The target was a TlpA family protein disulfide reductase from Nocardiopsis alba.

Target sequence: GRILVLNVWASWCGPCRAEQPVLDEVFAEYGDLGVDFLGVNIKDNETAALAYTENKGVEYPSLYDQPGEIPQAFRETVPPRAIPSTLVISPEGEIAARVIGPTTYGQLTGLLDPLVVEYGFGDPQERPRVSEQESAEPEDTEEADDADASDAPRTEADG

Starting minibinder sequence: MSEELREEFARRLLAKLERHASPEDREEFERFRARVRRGLPLPAVVVDPNGRPSVYLIYPGGLVRVPRNLARHAEEVVEEFERRERELRQ

Here is the predicted structure of the unmutated complex.
């Protein structure tokens, strides 16, 4: 068992596109810490979805679930039409956390770190940082995220 | 997939995976088996760029990945049941 970040998205979804860099950064930083990512593409055209992932360089796989059956299965936890939504699934397969709406780096890493420690996958404070060399000041990014601005009024990331 | 088909799917999946589980897969298979018995799963298959399948069983409270070494066997069961579902809708 590994930790799984499950992200519900569509290529036409503006907030999904806005959060993609956060998902890519966390994916790159947490790969050796027992964290996998899986996208769930819903309400979309498969050709458009594939073009999106190619254009953005998304390195983790997605399920193509045009009827939206997978979010429907989670509807008691996450509204089935809430795009984007992100679930953090424990190594035991249980939903450990959820973010309704776009996630932020701080929200997602804050949800993952306790699980990484609990399940013994390593020390998340020592993880490689994608922007460590180029963005020596990630706090500027964090301040924008900490603004609690808006686009994500139901941020399950902070629990 | 109807509840009847999901129940049959789960039973056949577990039987096939149990036959193919090596001793090294045993603990992971048993944890997976316990999760399948909690509900009527919705199966989902994804194939990574290297052609390796991953099979997930989706439940209202979470999801479980089929053990990676058993994923191709699980994929076969999923394909069988998807084919049956298509035939019932004709």
């Amino acid at each position: 068992g590994r930790i799984l970040v499950l992200n519900v998205w569509a290529s036409w979804c503006g907030p999904c596109r806005a959060e993609q860099p956060v998902l890519d950064e966390v994916f790159a930083e947490y790969g050796d810490l027992g964290v996998d990512f899986l996208g769930v593409n819903i309400k979309d055209n498969e050709t458009a979805a594939l073009a999106y992932t190619e254009n953005k360089g998304v390195e983790y796989p997605s399920l193509y679930d045009q009827p939206g059956e997978i979010p429907q299965a989670f509807r008691e936890t996450v509204p089935p039409r809430a795009i984007p939504s992100t679930l953090v699934i424990s190594p035991e397969g249980e939903i450990a956390a959820r973010v309704i709406g776009p996630t932020t780096y701080g929200q997602l890493t804050g949800l993952l770190d306790p699980l990484v420690v609990e399940y013994g996958f390593g020390d998340p404070q020592e993880r490689p940082r994608v922007s460590e060399q180029e963005s020596a000041e990630p706090e500027d990014t964090e301040e924008a995220d900490d603004a609690d601005a808006s686009d994500a009024p139901r941020t399950e990331a902070d629990g | 997939m109807s509840e009847e088909l999901r129940e049959e799917f789960a039973r056949r999946l577990l039987a096939k995976l149990e036959r193919h589980a090596s001793p090294e897969d045993r603990e992971e298979f048993e944890r997976f088996r316990a999760r399948v018995r909690r509900g009527l799963p919705l199966p989902a298959v994804v194939v990574d760029p290297n052609g390796r399948p991953s099979v997930y069983l989706i439940y209202p409270g979470g999801l479980v990945r089929v053990p990676r070494n058993l994923a191709r066997h699980a994929e076969e069961v999923v394909e069988e049941f998807e084919r049956r579902e298509r035939e019932l809708r004709q």

All structures and binding effects were predicted rather than measured, and they may be mistaken.

## Design 1: A44M and P60M

The A44M/P60M variant's affinity was estimated to be lower than that of the starting design. The binder's Ala44, in its first strand, had rested against target Leu63, while its loop residue Pro60 lay at the edge of target Ala73, Phe74, Thr77 and Ile95. The variant could not be placed reliably on the target. Crowding at position 44 or a looser loop could have been responsible, and neither mutation was kept.

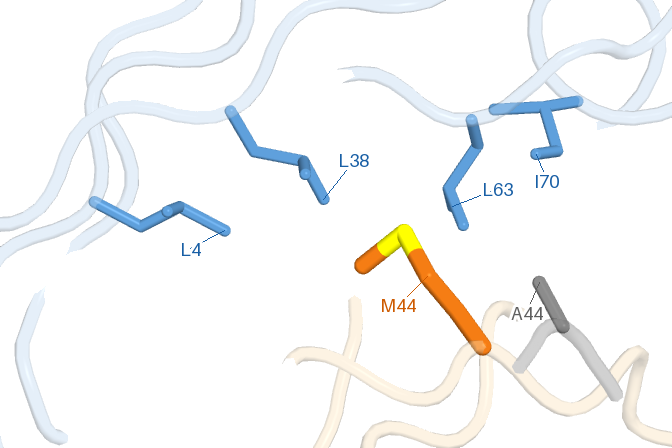
A44M is shown with target Leu4, Leu38, Leu63 and Ile70, with the old side chain gray, the new one orange and target residues blue. These views use one predicted model apiece and draw its polar contacts as dashes; the discussion ignores those that don't recur across predictions.

## Design 2: Y59R

The Y59R variant was predicted to lose affinity. Tyr59, in the binder's second strand, had only grazed target Ala73 and Phe74, yet with arginine there, no dependable model of the complex emerged. An aromatic ring may have suited this nonpolar neighborhood better than a charge. Tyrosine stayed.

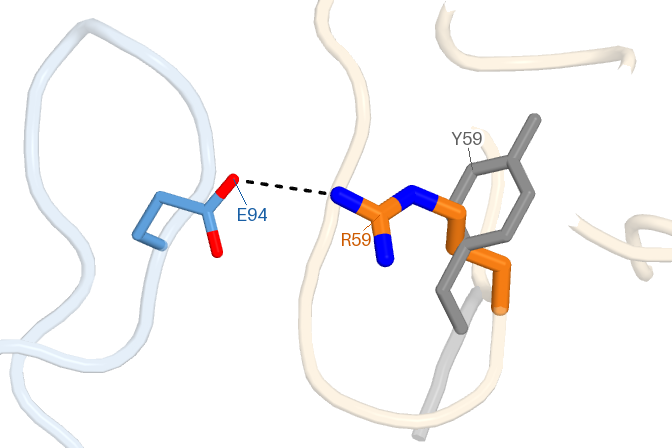
Y59R is shown with target Glu94.

## Design 3: V46A and L63I

The V46A/L63I variant performed better than the starting design in the predictions. In the binder's first strand, Val46 had lain against target Leu38, Pro61, Ser62 and Leu63, whereas alanine retained only Leu63. In the third strand, Ile63 preserved leucine's contacts with target Leu4 and Ile89 and its backbone hydrogen bond to Gly93. The smaller residue at 46 may have let the strand settle more comfortably, although the mutations were not separated here. This became the working design.

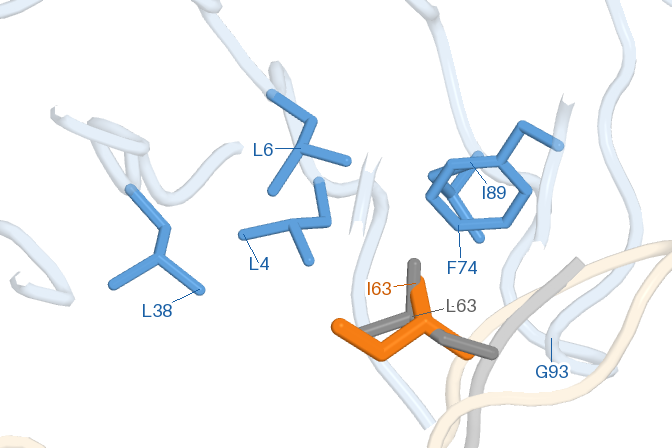
L63I is shown with target Leu4, Leu6, Leu38, Phe74, Ile89 and Gly93.

## Design 4: G61S and E82R

When introduced together, G61S and E82R improved predicted binding. In the binder's loop, Ser61 kept glycine's backbone hydrogen bond to target Ile95 and added a hydrogen bond to Glu94. Position 82, in the third helix, made no lasting contact before or after. The new bond was a plausible contributor, but so was a more positive charge facing an acidic target. Both mutations were carried forward.

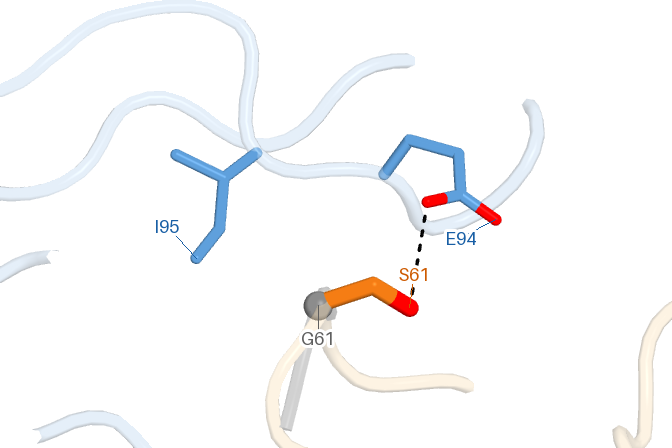
G61S is shown with target Glu94 and Ile95.

## Design 5: R65Q

Modelling R65Q suggested essentially unchanged binding. Arg65, in the binder's third strand, had formed a salt bridge with target Asp36. Glutamine made no persistent contact, while binder Tyr56 gained one with target Leu63. The salt bridge therefore seemed dispensable, or its loss was offset. The working design kept arginine.

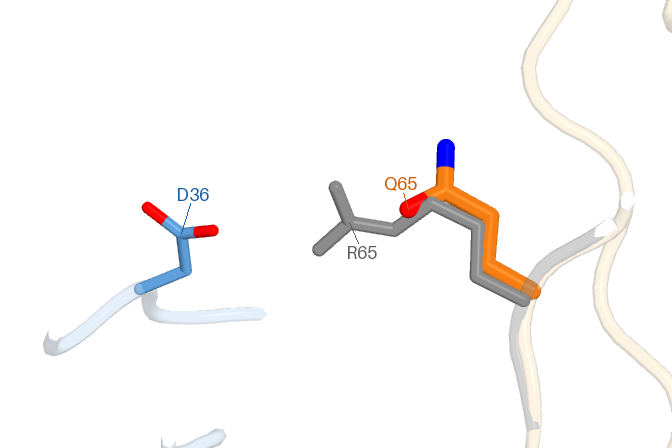
R65Q is shown with target Asp36.

## Design 6: V45Y

When V45Y was put into the binder, predicted affinity fell. Valine and tyrosine at this first-strand position both merely brushed target Leu63, so the contacts did not explain the loss. Valine favors strand conformations and may have mattered for the binder's own shape. It was retained.

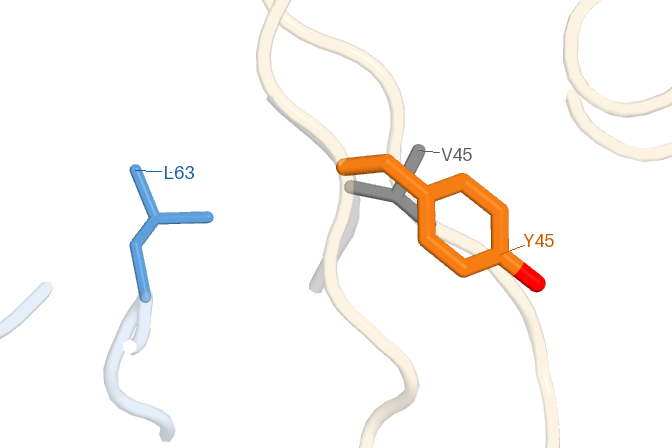
V45Y is shown with target Leu63.

## Design 7: G62Q and R65K

The G62Q/R65K variant's affinity was estimated to be far below that of the working design. Gly62, in the binder's third strand, had skirted target Phe74 and residues Gly93 to Ile95. Glutamine pressed against Gly93, and neighboring Ser61 lost its hydrogen bond to target Glu94, although binder Ile63 reached target Phe74. Lys65 failed to keep the salt bridge with target Asp36. Since design 5 had tolerated losing that bridge, a side chain at 62 was the likelier problem. Both mutations were dropped.

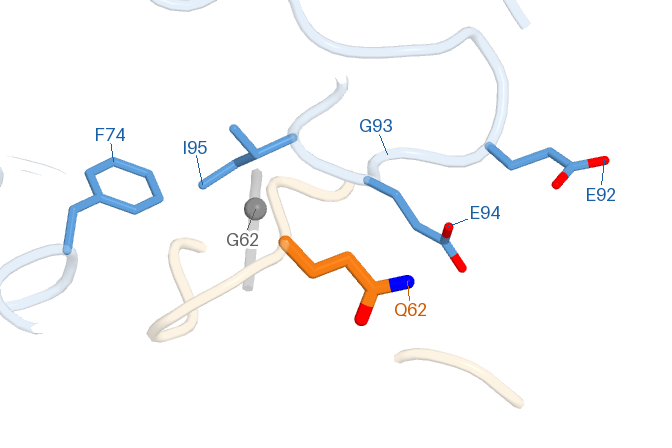
G62Q is shown with target Phe74, Glu92, Gly93, Glu94 and Ile95.

## Design 8: P41K

The P41K variant was predicted to gain affinity. Pro41, in the binder's first strand, had no regular contact with the target, but lysine lay against Ala73 in a target helix. Its long hydrocarbon stem could cover a small nonpolar residue while leaving the charge in solvent. Removing proline may also have relaxed the strand. P41K joined the working design.

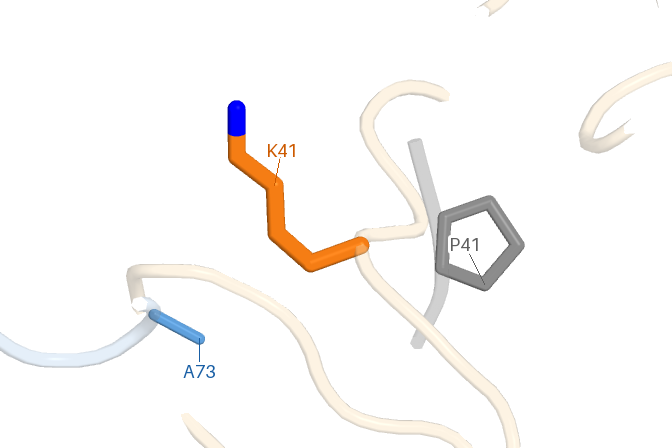
P41K is shown with target Ala73.

## Design 9: I58F and S61D

The I58F/S61D variant was computed to perform worse than the working design. Ile58, in the binder's second strand, had nestled against target Ile70 and Phe74. Phenylalanine extended to target Leu6 and Leu63 as well, and binder Leu42 and Ile63 gained nonpolar contacts. However, Asp61 lost serine's hydrogen bonds to target Glu94 and Ile95, and binder Arg37 lost its salt bridge to Glu94. Repulsion between the acids may have outweighed the extra packing, or the ring may have been too large. Neither mutation was kept.

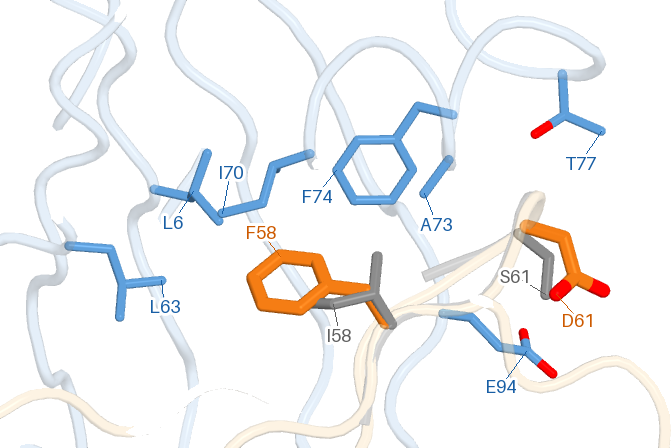
I58F and S61D are shown with target Leu6, Leu63, Ile70, Ala73, Phe74, Thr77 and Glu94.

## Design 10: Y59R

When introduced into the updated working design, Y59R severely impaired predicted binding. In place of tyrosine's light contact with target Ala73 and Phe74, arginine formed a hydrogen bond to the target's Gly93 backbone and a salt bridge with Glu94. Binder Arg37 lost its own bridge to Glu94, so one ion pair merely replaced another. As in design 2, losing the aromatic ring may have been the real cost, and tyrosine remained.

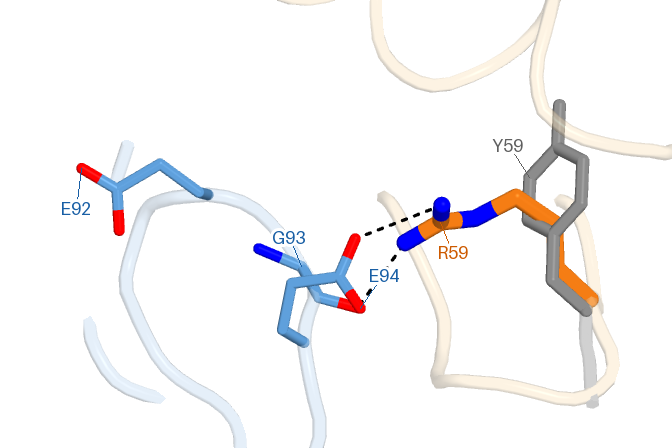
Y59R is shown with target Glu92, Gly93 and Glu94.

## Design 11: L42I and I58L

Modelling L42I with I58L suggested much poorer binding. The binder's Leu42, in the first strand, had leaned on target Glu69, and its Ile58 on Ile70 and Phe74. The variant had no reliable bound structure. These swaps changed only side-chain branching, which implied that shape mattered along this target helix, though either could have caused the loss. Both were discarded.

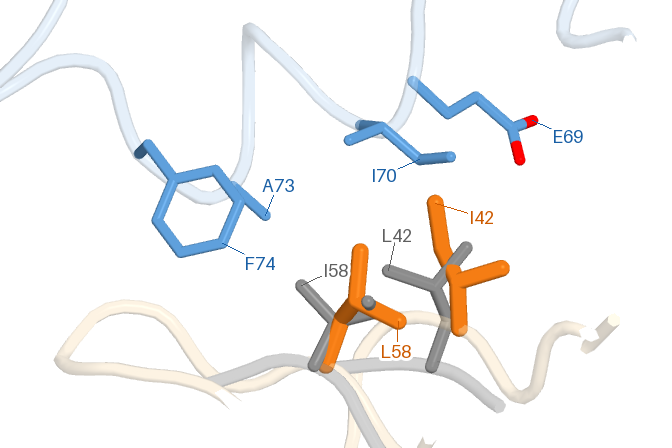
L42I and I58L are shown with target Glu69, Ile70, Ala73 and Phe74.

## Design 12: A10L

When A10L was put into the binder's first helix, predicted affinity held. Neither residue engaged the target. Elsewhere, binder Ile63 gained contacts with target Leu6 and Phe74, and binder Ser61 lost its hydrogen bond to target Glu94, which hinted that this bond was not essential. The mutation was not adopted.

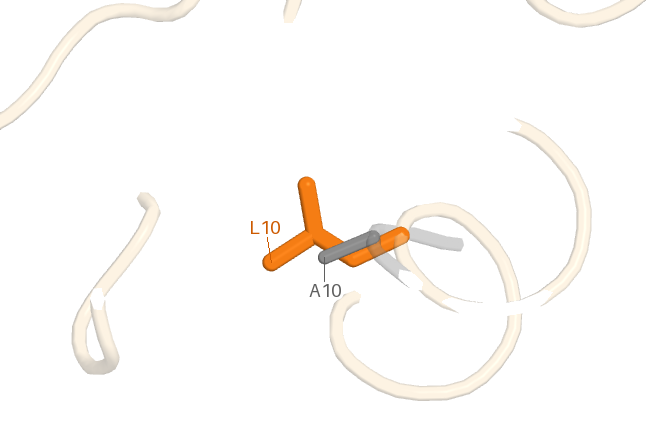
A10L is shown, with no target residue near enough to draw.

## Design 13: I63L

The I63L variant's affinity was estimated to be close to that of the working design. The restored leucine kept the backbone bond to target Gly93 and the contact with Leu4, but exchanged Ile89 for Leu6. Binder Arg37 gained a hydrogen bond to the target's Glu92 backbone. This nonpolar site apparently accepted either isomer, pointing to V46A as the likelier source of the gain in design 3. Isoleucine stayed.

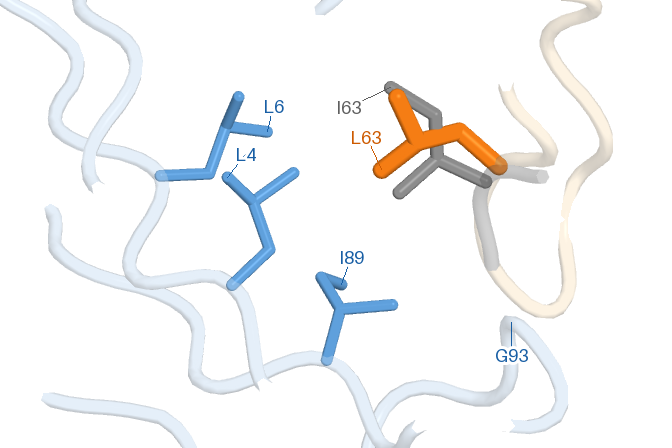
I63L is shown with target Leu4, Leu6, Ile89 and Gly93.

## Design 14: D48E

The D48E variant was expected to gain affinity. Asp48, in the binder's first strand, had made no sustained contact, and the longer glutamate only just reached target Pro61. Meanwhile, binder Ile63 traded target Ile89 for Leu6 and Phe74. Similar contacts had appeared in design 12 without benefit, so the gain had no clear explanation. D48E was carried forward.

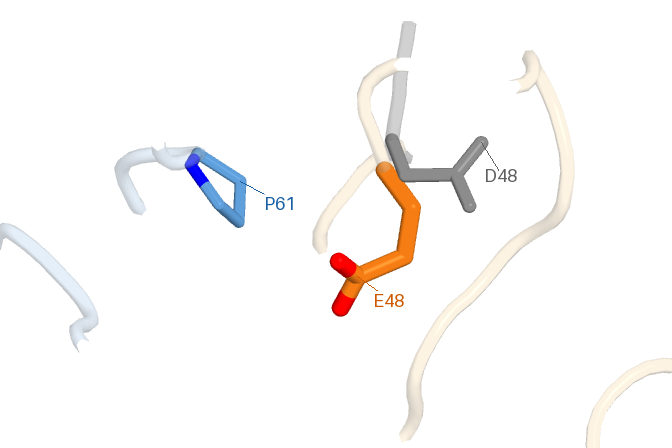
D48E is shown with target Pro61.

## Design 15: A44S

In the predictions, the A44S variant performed worse than the working design. Serine still sat against target Leu63, but binder Leu42 lost target Glu69, and binder Ile63 returned from target Leu6 and Phe74 to Ile89. A hydroxyl against a nonpolar surface probably gave up water without finding a new partner. Alanine was retained.

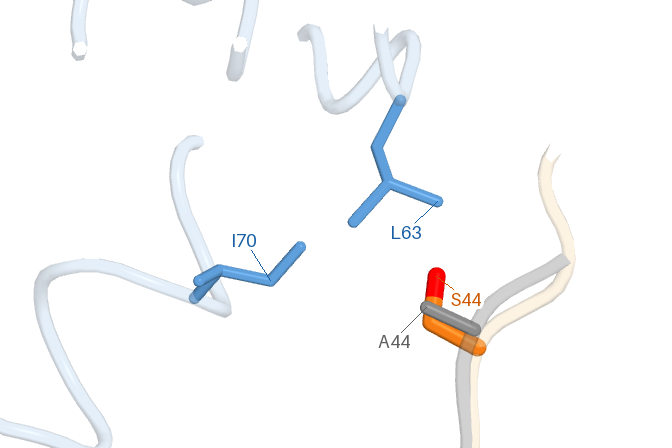
A44S is shown with target Leu63 and Ile70.

## Design 16: A46S and V47E

When introduced into the binder's first strand, A46S and V47E impaired predicted binding. Ser46 only skimmed target Pro61, Ser62 and Leu63, losing alanine's firmer contact with Leu63, although binder Tyr56 now reached that residue. Val47 had lightly touched target Pro61, whereas Glu47 brought its negative charge near target Glu46. Poorer packing and charge repulsion were both plausible causes, and neither mutation was kept.

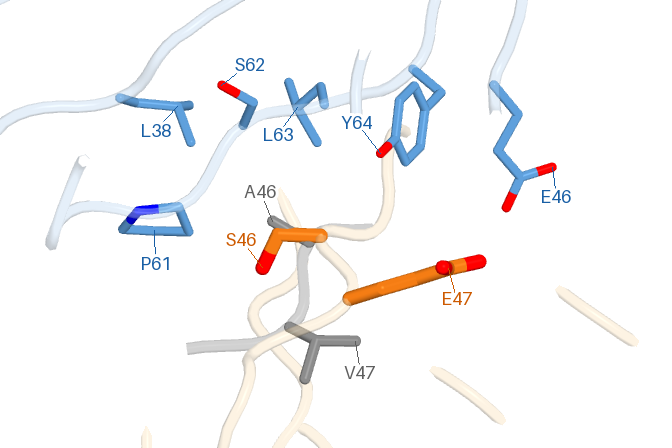
A46S and V47E are shown with target Leu38, Glu46, Pro61, Ser62, Leu63 and Tyr64.

## Design 17: E48Q and S61A

Modelling E48Q with S61A suggested far weaker binding. Binder Glu48 had grazed target Pro61, and binder Ser61 had made a backbone hydrogen bond to target Ile95. No trustworthy complex was obtained for the variant. Alanine could in principle make the same backbone bond, so the earlier contacts did not account for the loss. Both mutations were rejected.

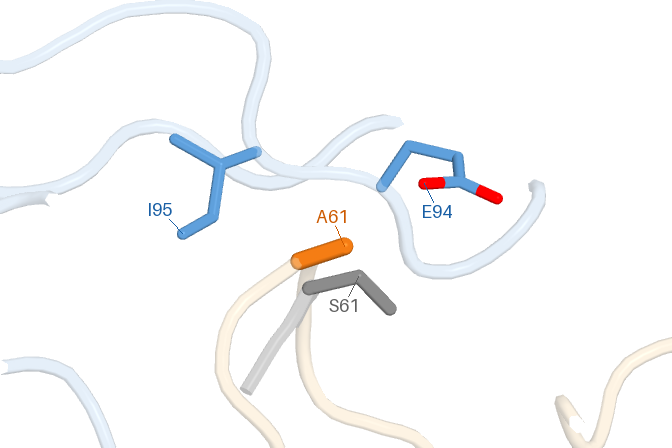
S61A is shown with target Glu94 and Ile95.

## Design 18: V45W

When V45W was put into the binder, predicted affinity fell sharply. Valine had scarcely met target Leu63, whereas tryptophan lay against Asp65 and Ile70, and the binder shifted on the target. Binder Arg35, Val47 and Tyr59 found new contacts, but Lys41, Leu42 and Ala44 lost theirs with target Ala73, Glu69 and Leu63, respectively. Together with V45Y, this suggested that a large ring did not suit the position. Valine stayed.

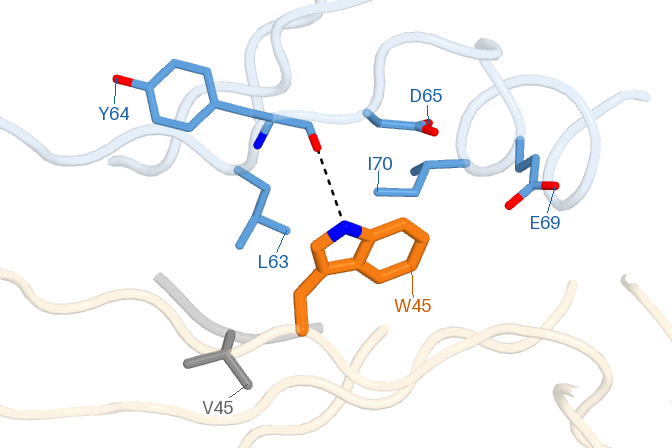
V45W is shown with target Leu63, Tyr64, Asp65, Glu69 and Ile70.

## What the predictions favored

The best design was design 14, which carried P41K, V46A, D48E, G61S, L63I and E82R. It was predicted to bind far better than the starting design, and its interface was modelled with confidence.

Final sequence: MSEELREEFARRLLAKLERHASPEDREEFERFRARVRRGLKLPAVAVEPNGRPSVYLIYPSGIVRVPRNLARHAEEVVEEFRRRERELRQ

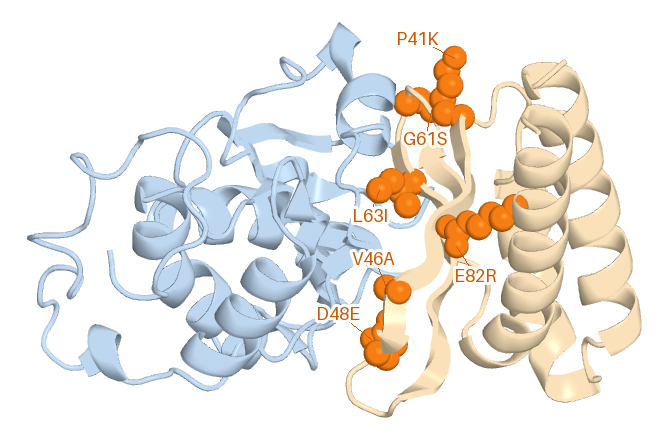
The final complex is shown with the target pale blue, the binder pale orange and the side chains that differ from the start as orange spheres.

The predictions favored a closely fitted nonpolar center. The binder's small Ala44 and Ala46 met target Leu63, Tyr56 covered target Leu38, and Ile58 met target Ile70 and Phe74. Binder position 63 took isoleucine or leucine near target Leu4 and Leu6. Along the target helix, binder Lys41 and Leu42 rested on Ala73 and Glu69.

At the edge, binder residues 61 and 63 made backbone hydrogen bonds to target Ile95 and Gly93. Arginines suited the acidic rim: binder Arg35 and Arg37 engaged target Glu92, Arg37 also paired with Glu94, and Arg68 paired with Asp36. Glutamate was preferred to aspartate at binder position 48, for reasons that remained unclear.

The predictions disfavored large aromatics at binder position 45, serine at 44 and arginine in place of Tyr59. Paired mutations argued, less decisively, for keeping binder Gly62, Ser61 and the branching of Leu42 and Ile58, and against placing acids beside target Glu46 or Glu94. Overall, the predictions favored side chains that preserved the existing fit over those that simply added contacts.